# Shaping a minibinder around a peroxiredoxin's phenylalanine loop

A phenylalanine sits on a loop between two strands, with a leucine and a lysine close by. It is the landmark of our site, a greasy patch on an otherwise arginine-rich surface of a thioredoxin-dependent peroxiredoxin from Ktedonobacter sp.

Here is the target: MVLQEQQLAPDFRLPAVGDDDAAVITYVRLAQLRGKLVLIMFVPKGDRRGNALEIGGFRAVHQALRERGVTVFVISTATLTTQKQFVVHYHLPFQLLSDTDATVARAYGVWIEKRLFGKPYQGVERTTMLIDQEGKLRKIWRRIRPEGHAEEVLAFVETLFGPLTSSTAVSDGMMKAPLPL

And here is our starting minibinder, 67 residues with three helices: SKKYKAEVEALIENRKFVLADAGFSKKESKKPLKKVRRAAKKMEETGSSKTLDDLNYDVVNGAEVFQ

Predicted structure:
């Protein structure tokens, strides 16, 4: 089923890692993130070049997104160990979630048949979704190109409630809620 | 331009992981990798406006895989 904007995003509970991860496995449950803007990036595990470009772009704009109340996650079918290596190596300021059996990718409609040099295979379509504070899909970017995508997302987020000033946004609390649709 | 050859080799290394993830053996990967290298060389020789990142995207996500 193809997800559309304004639909409730499918819930999930996935193991997660960050740069400051503890020895205990941490889980992220989407339903527990009500009240926050949530940005989810689905990326294919094999395209290291594309992933580095896309994720690096989001690392560069992450502070601006955070100041606007956006919590960022990356989801792939890579193992948690592989995700941990990546998040530590690049000192990523957001968590990477592991969907090894593609259950969440299927629920989100991003687990598709691909073809590479005539050979069919299943994989993740590079897709980004912004989920609003009520858990509804606010914006979906499909079949994205990694270059420039982070700036595209930030520009959209900025249309929701305008630029921050240093006096109102820096670490003391979040900006006002984004404008409704 | 001389740095272009190094960038092509980096693209080829990424392509090996993409092919492996898609289920290609090393033997099955030889011809696809040769095709990617040839495409990158032709892009330089013809002054193509496409970048190696464009080539990486097109090969990974080619029009047929979106069907």
């Amino acid at each position: 089923m193809v997800l559309q904007e304004q639909q409730l995003a499918p819930d999930f509970r996935l193991p997660a890692v960050g740069d400051d991860d503890a020895a205990v496995i941490t889980y992220v449950r989407l339903a527990q993130l009500r009240g926050k803007l949530v940005l989810i990036m689905f990326v294919p595990k094999g395209d290291r070049r594309g992933n580095a470009l896309e994720i690096g772009g989001f690392r560069a704009v992450h502070q601006a997104l955070r100041e606007r109340g956006v919590t960022v996650f990356v989801i792939s079918t890579a193992t948690l160990t592989t995700q941990k290596q990546f998040v530590v190596h690049y000192h990523l300021p957001f968590q990477l979630l592991s969907d090894t059996d593609a259950t969440v990718a299927r629920a989100y409609g991003v687990w598709i048949e691909k073809r590479l040099f005539g050979k069919p295979y299943q994989g993740v379509e590079r897709t980004t979704m912004l989920i609003d504070q009520e858990g509804k899909l606010r914006k979906i970017w499909r079949r994205i190109r990694p270059e420039g995508h982070a700036e595209e997302v930030l520009a959209f987020v900025e249309t929701l409630f305008g630029p921050l000033t240093s006096s109102t946004a820096v670490s003391d609390g979040m900006m006002k809620a984004p404008l409704p649709l | 331009s001389k740095k272009y050859k190094a960038e092509v080799e980096a693209l080829i290394e990424n392509r090996k992981f993409v092919l492996a993830d898609a289920g290609f053996s090393k033997k099955e990967s030889k011809k696809p990798l040769k095709k990617v290298r040839r495409a990158a060389k032709k892009m330089e020789e013809t002054g193509s406006s496409k970048t190696l990142d464009d080539l990486n995207y097109d090969v990974v996500n080619g029009a047929e895989v979106f069907q």

All structures and outcomes here are computed rather than measured, with binding effects predicted by scoring computer-modelled interfaces.

The binder's first helix runs past the target's K45 to R49 and reaches L116 and Y121. The following loop and second helix meet the target's F117 and K119, while the third helix offers aspartates to the target's R49 and R145. Each mutant is made from the best design so far and compared with it.

## 1. Positions 10 and 65

We begin with A to S at position 10 and V to K at position 65, and the mutant ranks worse. Neither original residue has a steady contact. The serine hydrogen bonds to the target's R48, and the lysine grazes its R115. But the pose shifts, and despite new contacts elsewhere, the binder's N14 loses its hydrogen bonds to the target's D47 and R49. That may be the cost, though we cannot assign it to either substitution.

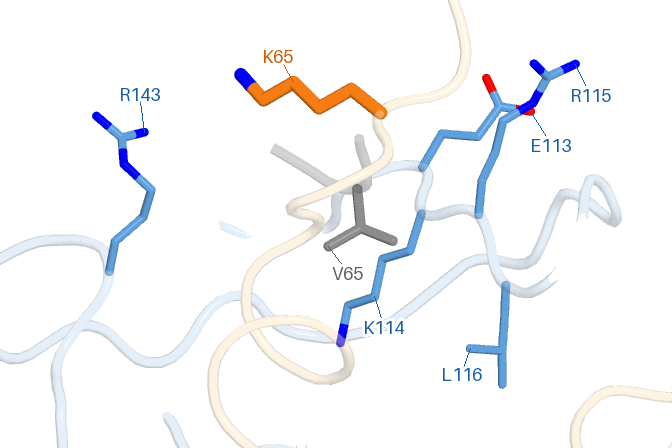
V to K at position 65, with the old side chain gray, the new one orange, and target residues including R115 and L116 blue. Dashes in these pictures mark polar contacts in a single prediction; a bond that most other predictions lack is treated as absent in the text.

## 2. Position 42

K to E at position 42, in the second helix, leaves the ranking about the same. Neither side chain holds a contact with the target. The binder's L11 now leans on the target's R49, with no evident benefit, and we keep the starting design.

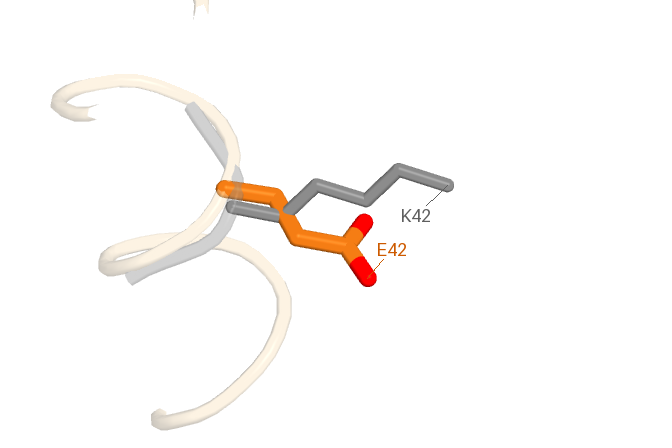
K to E at position 42, with no target residue near enough to draw.

## 3. Positions 22 and 51

With A to M at position 22 and T to S at position 51, we get a far poorer predicted binder. The alanine rests against the target's Y121, while the loop threonine only brushes its E147. The mutant has no reliable pose. Methionine may be too bulky here, but the pair doesn't isolate it.

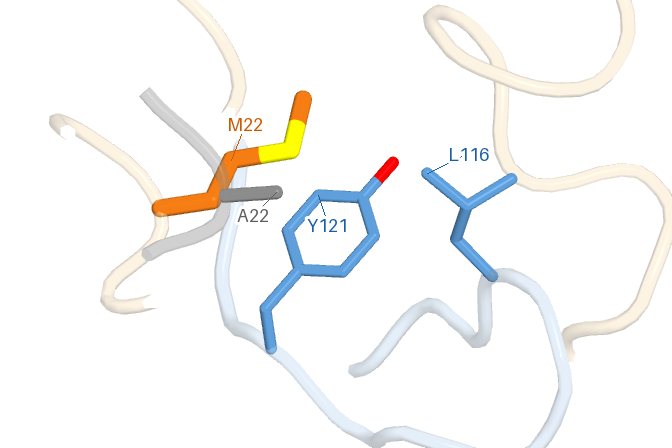
A to M at position 22, beside the target's L116 and Y121.

## 4. Position 23

G to A at position 23 brings a large predicted loss. The glycine, just past the first helix, hydrogen bonds through its backbone to the target's K119. With alanine, the binder cannot be placed with confidence. Glycine allows backbone angles that other residues resist, and this turn probably needs them.

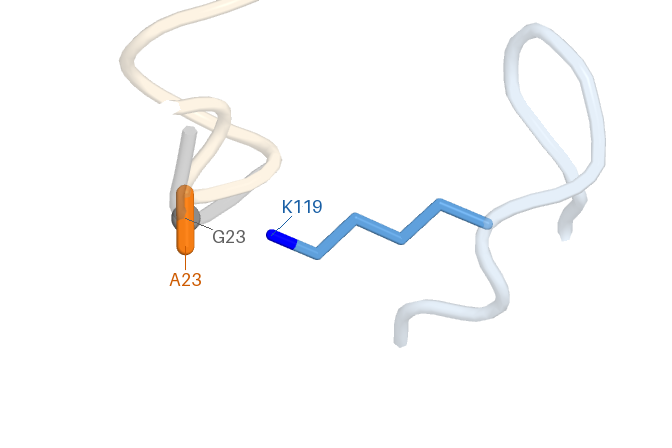
G to A at position 23, next to the target's K119.

## 5. Position 36

The mutant with V to K at position 36 ranks far worse. This second-helix valine only skims the target's F117, yet lysine leaves no trustworthy pose. A charge may be unwelcome beside the ring, or the valine may support the binder's own fold.

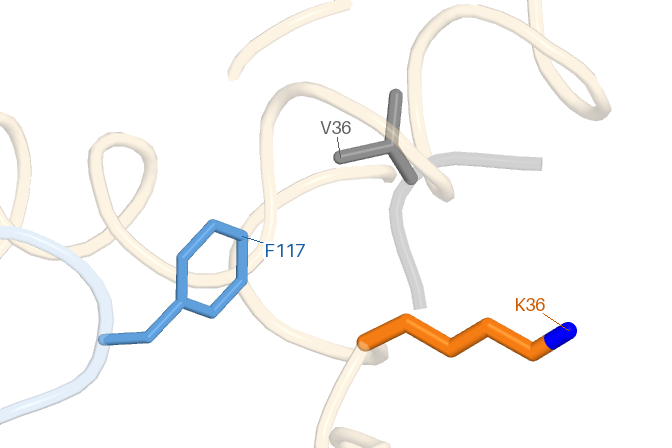
V to K at position 36, laid onto the earlier design's pose near the target's F117.

## 6. Positions 24 and 52

F to W at position 24, with L to R at position 52, is a predicted loss. The phenylalanine lies against the target's L116 and K119, whereas tryptophan meets F117 and K119. The arginine gives up the leucine's faint contact with the target's R49. As the pose shifts, the binder's D53 loses its salt bridge to that R49, and its N56 loses a hydrogen bond to the target's D47. Either the larger ring or the added positive charge could be responsible.

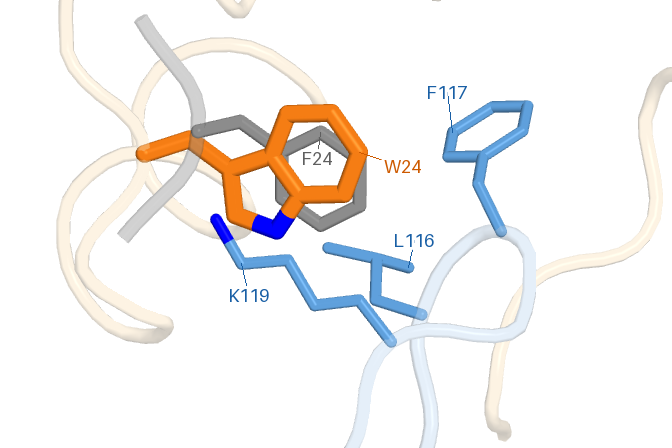
F to W at position 24, among the target's L116, F117 and K119.

## 7. Position 22

A to V at position 22, on its own, makes a far poorer predicted binder. Valine touches more than alanine does, adding the target's L116 and K119 to Y121. Meanwhile, the binder's N14 loses hydrogen bonds to the target's D47 and R49. The branched side chain plausibly props the helix out of position, so extra local contact can be a bad trade.

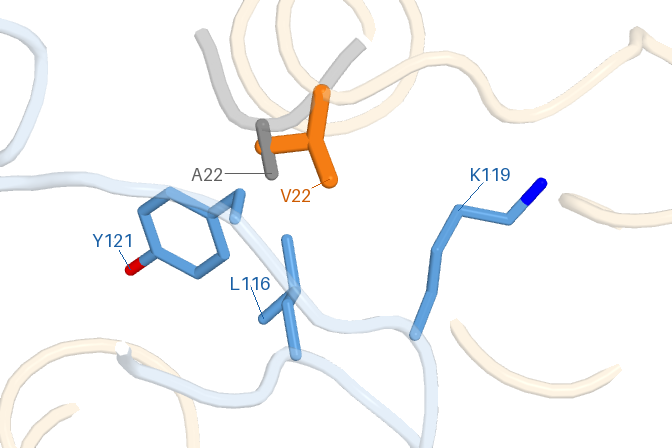
A to V at position 22, with the target's L116, K119 and Y121.

## 8. Positions 14 and 22

N to R at position 14, together with A to L at position 22, ranks far worse. No dependable pose remains. The asparagine hydrogen bonds to the target's D47 and the backbone of R48 and R49, a close fit that arginine is unlikely to copy. Leucine may also crowd the target's Y121, so we have two suspects.

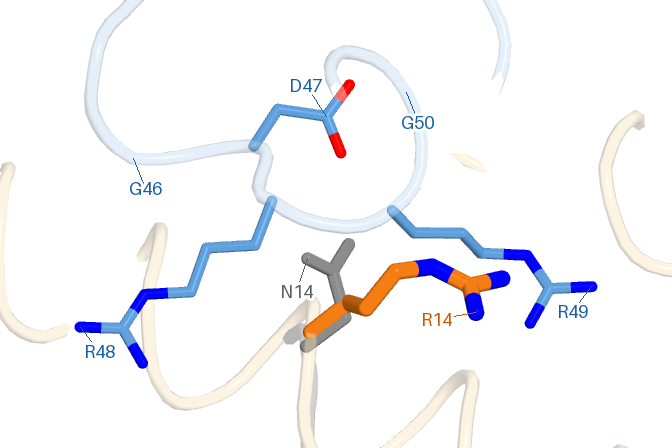
N to R at position 14, laid onto the earlier design's pose beside the target's D47, R48 and R49.

## 9. Position 49

S to P at position 49 gives a better predicted binder. Neither residue keeps a contact with the target, so contacts don't explain the gain. Proline may stiffen the loop leading into the binder's third helix. We carry this substitution forward in the best design so far.

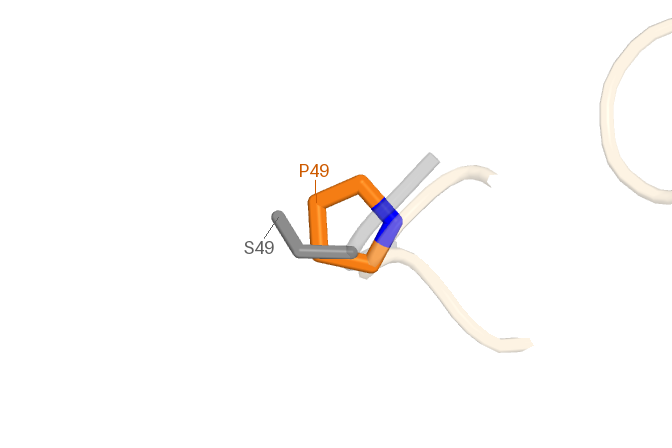
S to P at position 49, with no target residue within drawing range.

## 10. Position 5

For K to E at position 5, the predicted loss is large. Neither residue engages the target from this early part of the first helix. Far along the chain, however, the binder's E64 loses its contact with the target's L116 and its hydrogen bond to the F117 backbone. The effect looks indirect, and its route is unclear.

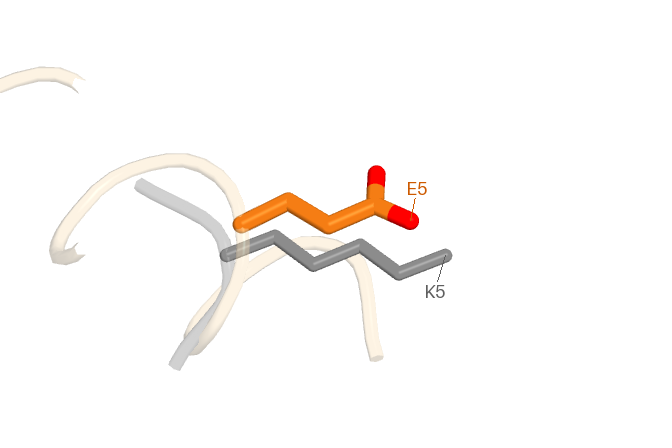
K to E at position 5, with no target residue close enough to show.

## 11. Position 64

E to S at position 64 ranks far worse. In the binder's tail, the glutamate lies along the target's R115 and L116 and hydrogen bonds to the F117 backbone. Serine makes only glancing contact with the target's I112, E113 and K114. It is probably too short to hold the tail in the same place.

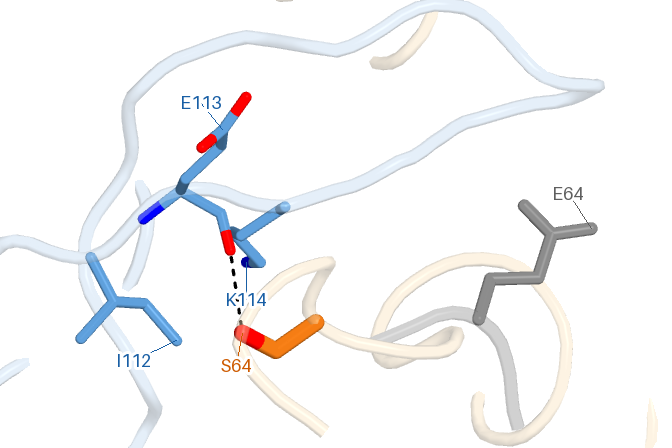
E to S at position 64, with the old binder laid onto the new pose near the target's I112, E113 and K114.

## 12. Positions 7 and 32

Combining E to W at position 7 with P to V at position 32 yields a far poorer predicted binder. The glutamate forms a salt bridge with the target's R49, and the proline sits against its F117. The mutant finds no convincing pose. Losing the charge pair, the ring-to-ring fit, or both could account for that.

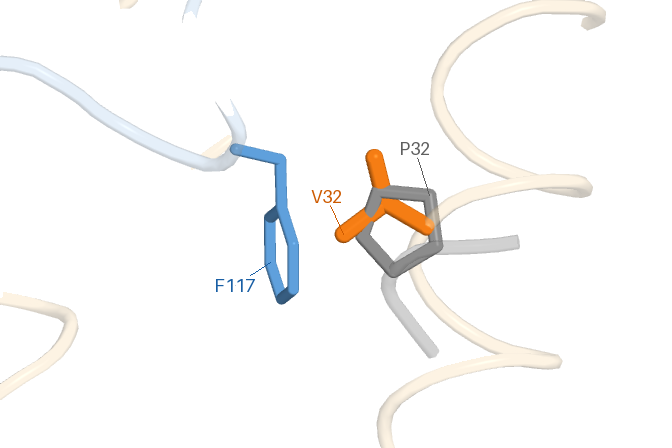
P to V at position 32, beside the target's F117.

## 13. Position 42

K to E at position 42 returns, now alongside the binder's P49, and it ranks worse. The position still has no steady target contact, but the binder's E64 slips off the target's R115 and L116. A substitution that is neutral in one background can evidently cost something in another, here perhaps through the tail.

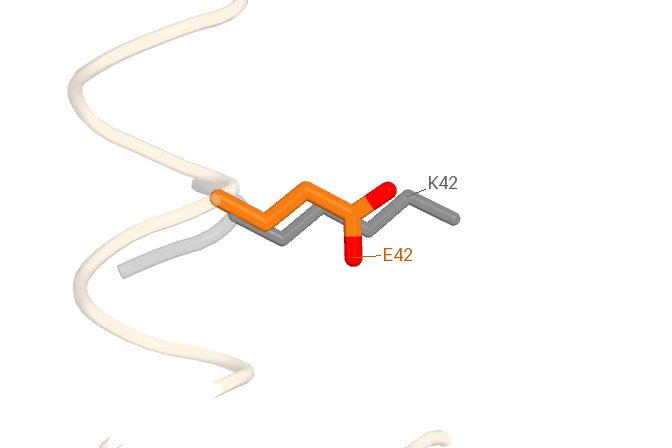
K to E at position 42, again without a target residue near enough to draw.

## 14. Position 22

A to K at position 22 produces a large predicted loss. The alanine's fit against the target's Y121 gives way to an uncertain pose. Methionine, valine, leucine and lysine have now all appeared here in much poorer mutants, valine and lysine on their own. Limited room is the simplest explanation.

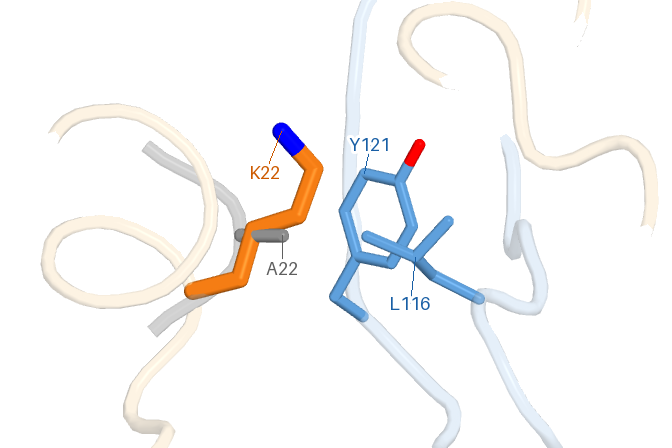
A to K at position 22, near the target's L116 and Y121.

## 15. Positions 24 and 58

The mutant carrying F to D at position 24 and D to E at position 58 ranks far worse. The original residues supply packing against the target's L116 and K119 and a salt bridge to its R145, respectively. Afterwards, no pose is credible. Putting a charge against leucine looks harsher than lengthening an acid, but the two are not tested apart.

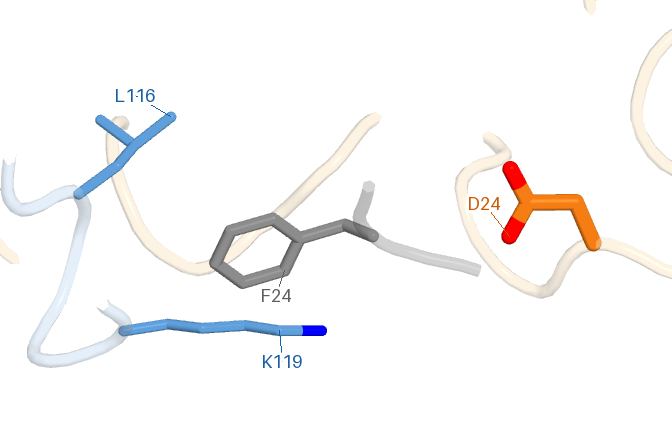
F to D at position 24, laid onto the earlier design's pose with the target's L116 and K119.

## 16. Positions 15 and 65

R to M at position 15, with V to E at position 65, delivers a large predicted gain. The arginine grazes the target's F117, and the valine its I112, E113 and R115. Neither replacement has a steady contact.

Elsewhere, the binder's V18 and A22 now meet the target's L116, and its Q67 meets R115. In exchange, the binder's Y57 releases the target's R143 and I144, and its D58 loses the salt bridge to R145. A more negative binder may suit this basic surface, and the first helix may settle closer, but neither substitution earns the credit alone. We carry both forward.

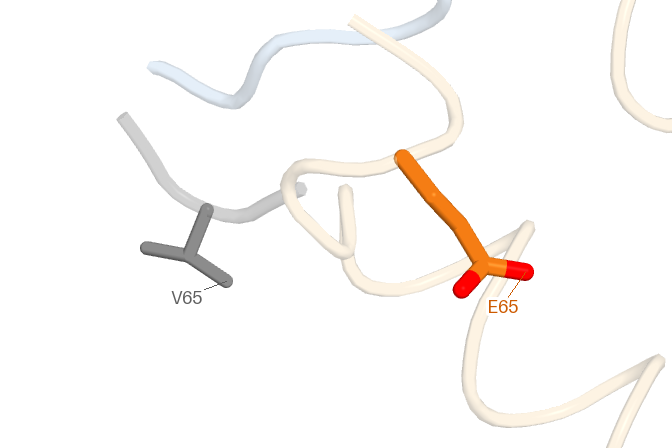
V to E at position 65, with the old binder laid onto the new pose and no target residue in drawing range.

## 17. Position 27

K to E at position 27 makes no clear predicted difference. Neither side chain holds onto the target from this spot in the second helix, so added negative charge is not automatically useful. The best design so far keeps its lysine.

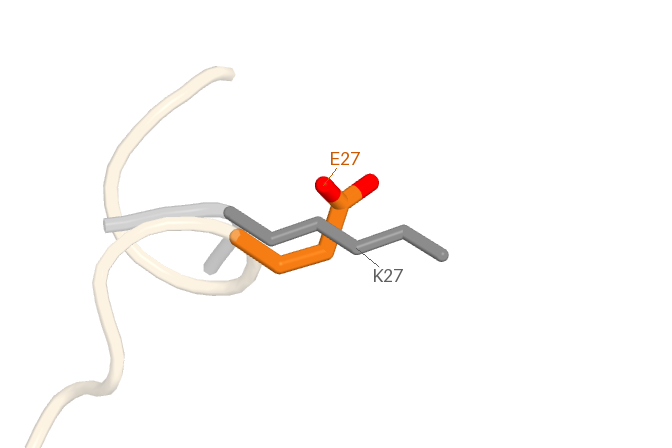
K to E at position 27, with no target residue close enough to include.

## 18. Positions 10 and 28

With A to D at position 10 and E to Q at position 28, the mutant ranks about level. The aspartate, like the alanine, only brushes the target's R49. Glutamine forfeits the glutamate's salt bridge to the target's K119, suggesting that this bridge is dispensable, unless the aspartate compensates. Neither substitution is kept.

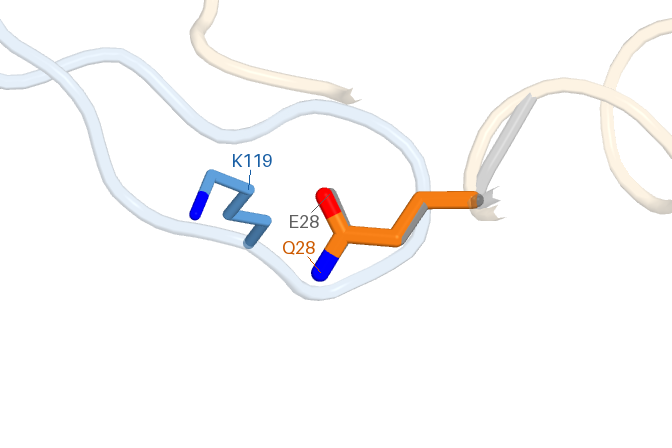
E to Q at position 28, near the target's K119.

## What this target wants

The best design overall is mutant 16, a far better predicted binder than the start, with a confidently modelled interface. It carries S to P at position 49, R to M at position 15 and V to E at position 65.

Its sequence is: SKKYKAEVEALIENMKFVLADAGFSKKESKKPLKKVRRAAKKMEETGSPKTLDDLNYDVVNGAEEFQ

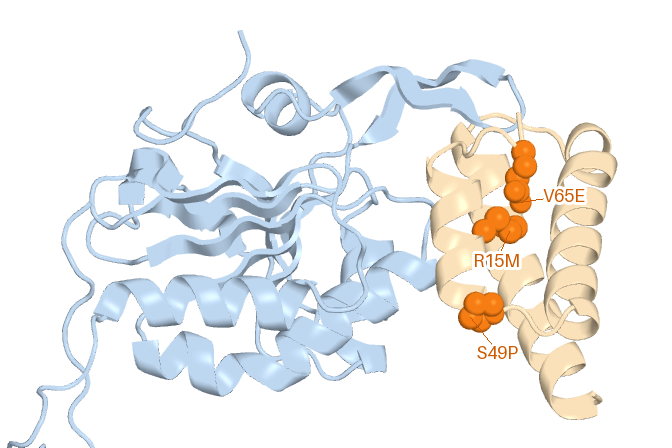
The whole final complex, with the target pale blue, the binder pale orange, and side chains that differ from the start as orange spheres.

The predictions favor a close, largely nonpolar fit around the target's L116 and F117, supplied by the binder's V18, L19, F24, P32, V59 and F66. They favor a small alanine at binder position 22, against the target's Y121, and glycine at 23 for the turn beside its K119.

On the polar side, the favored models keep the binder's N14 and N56 hydrogen bonded to the target's D47. The binder's D21, D53 and D54 pair with the target's K45, R49 and R145, respectively, although these contacts are not tested individually.

The predictions argue against enlarging binder positions 22 or 23, putting lysine at 36, shortening E64 to serine, or reversing the charge at 5. Finally, they favor looking beyond direct contacts, since none of the three retained substitutions steadily touches the target.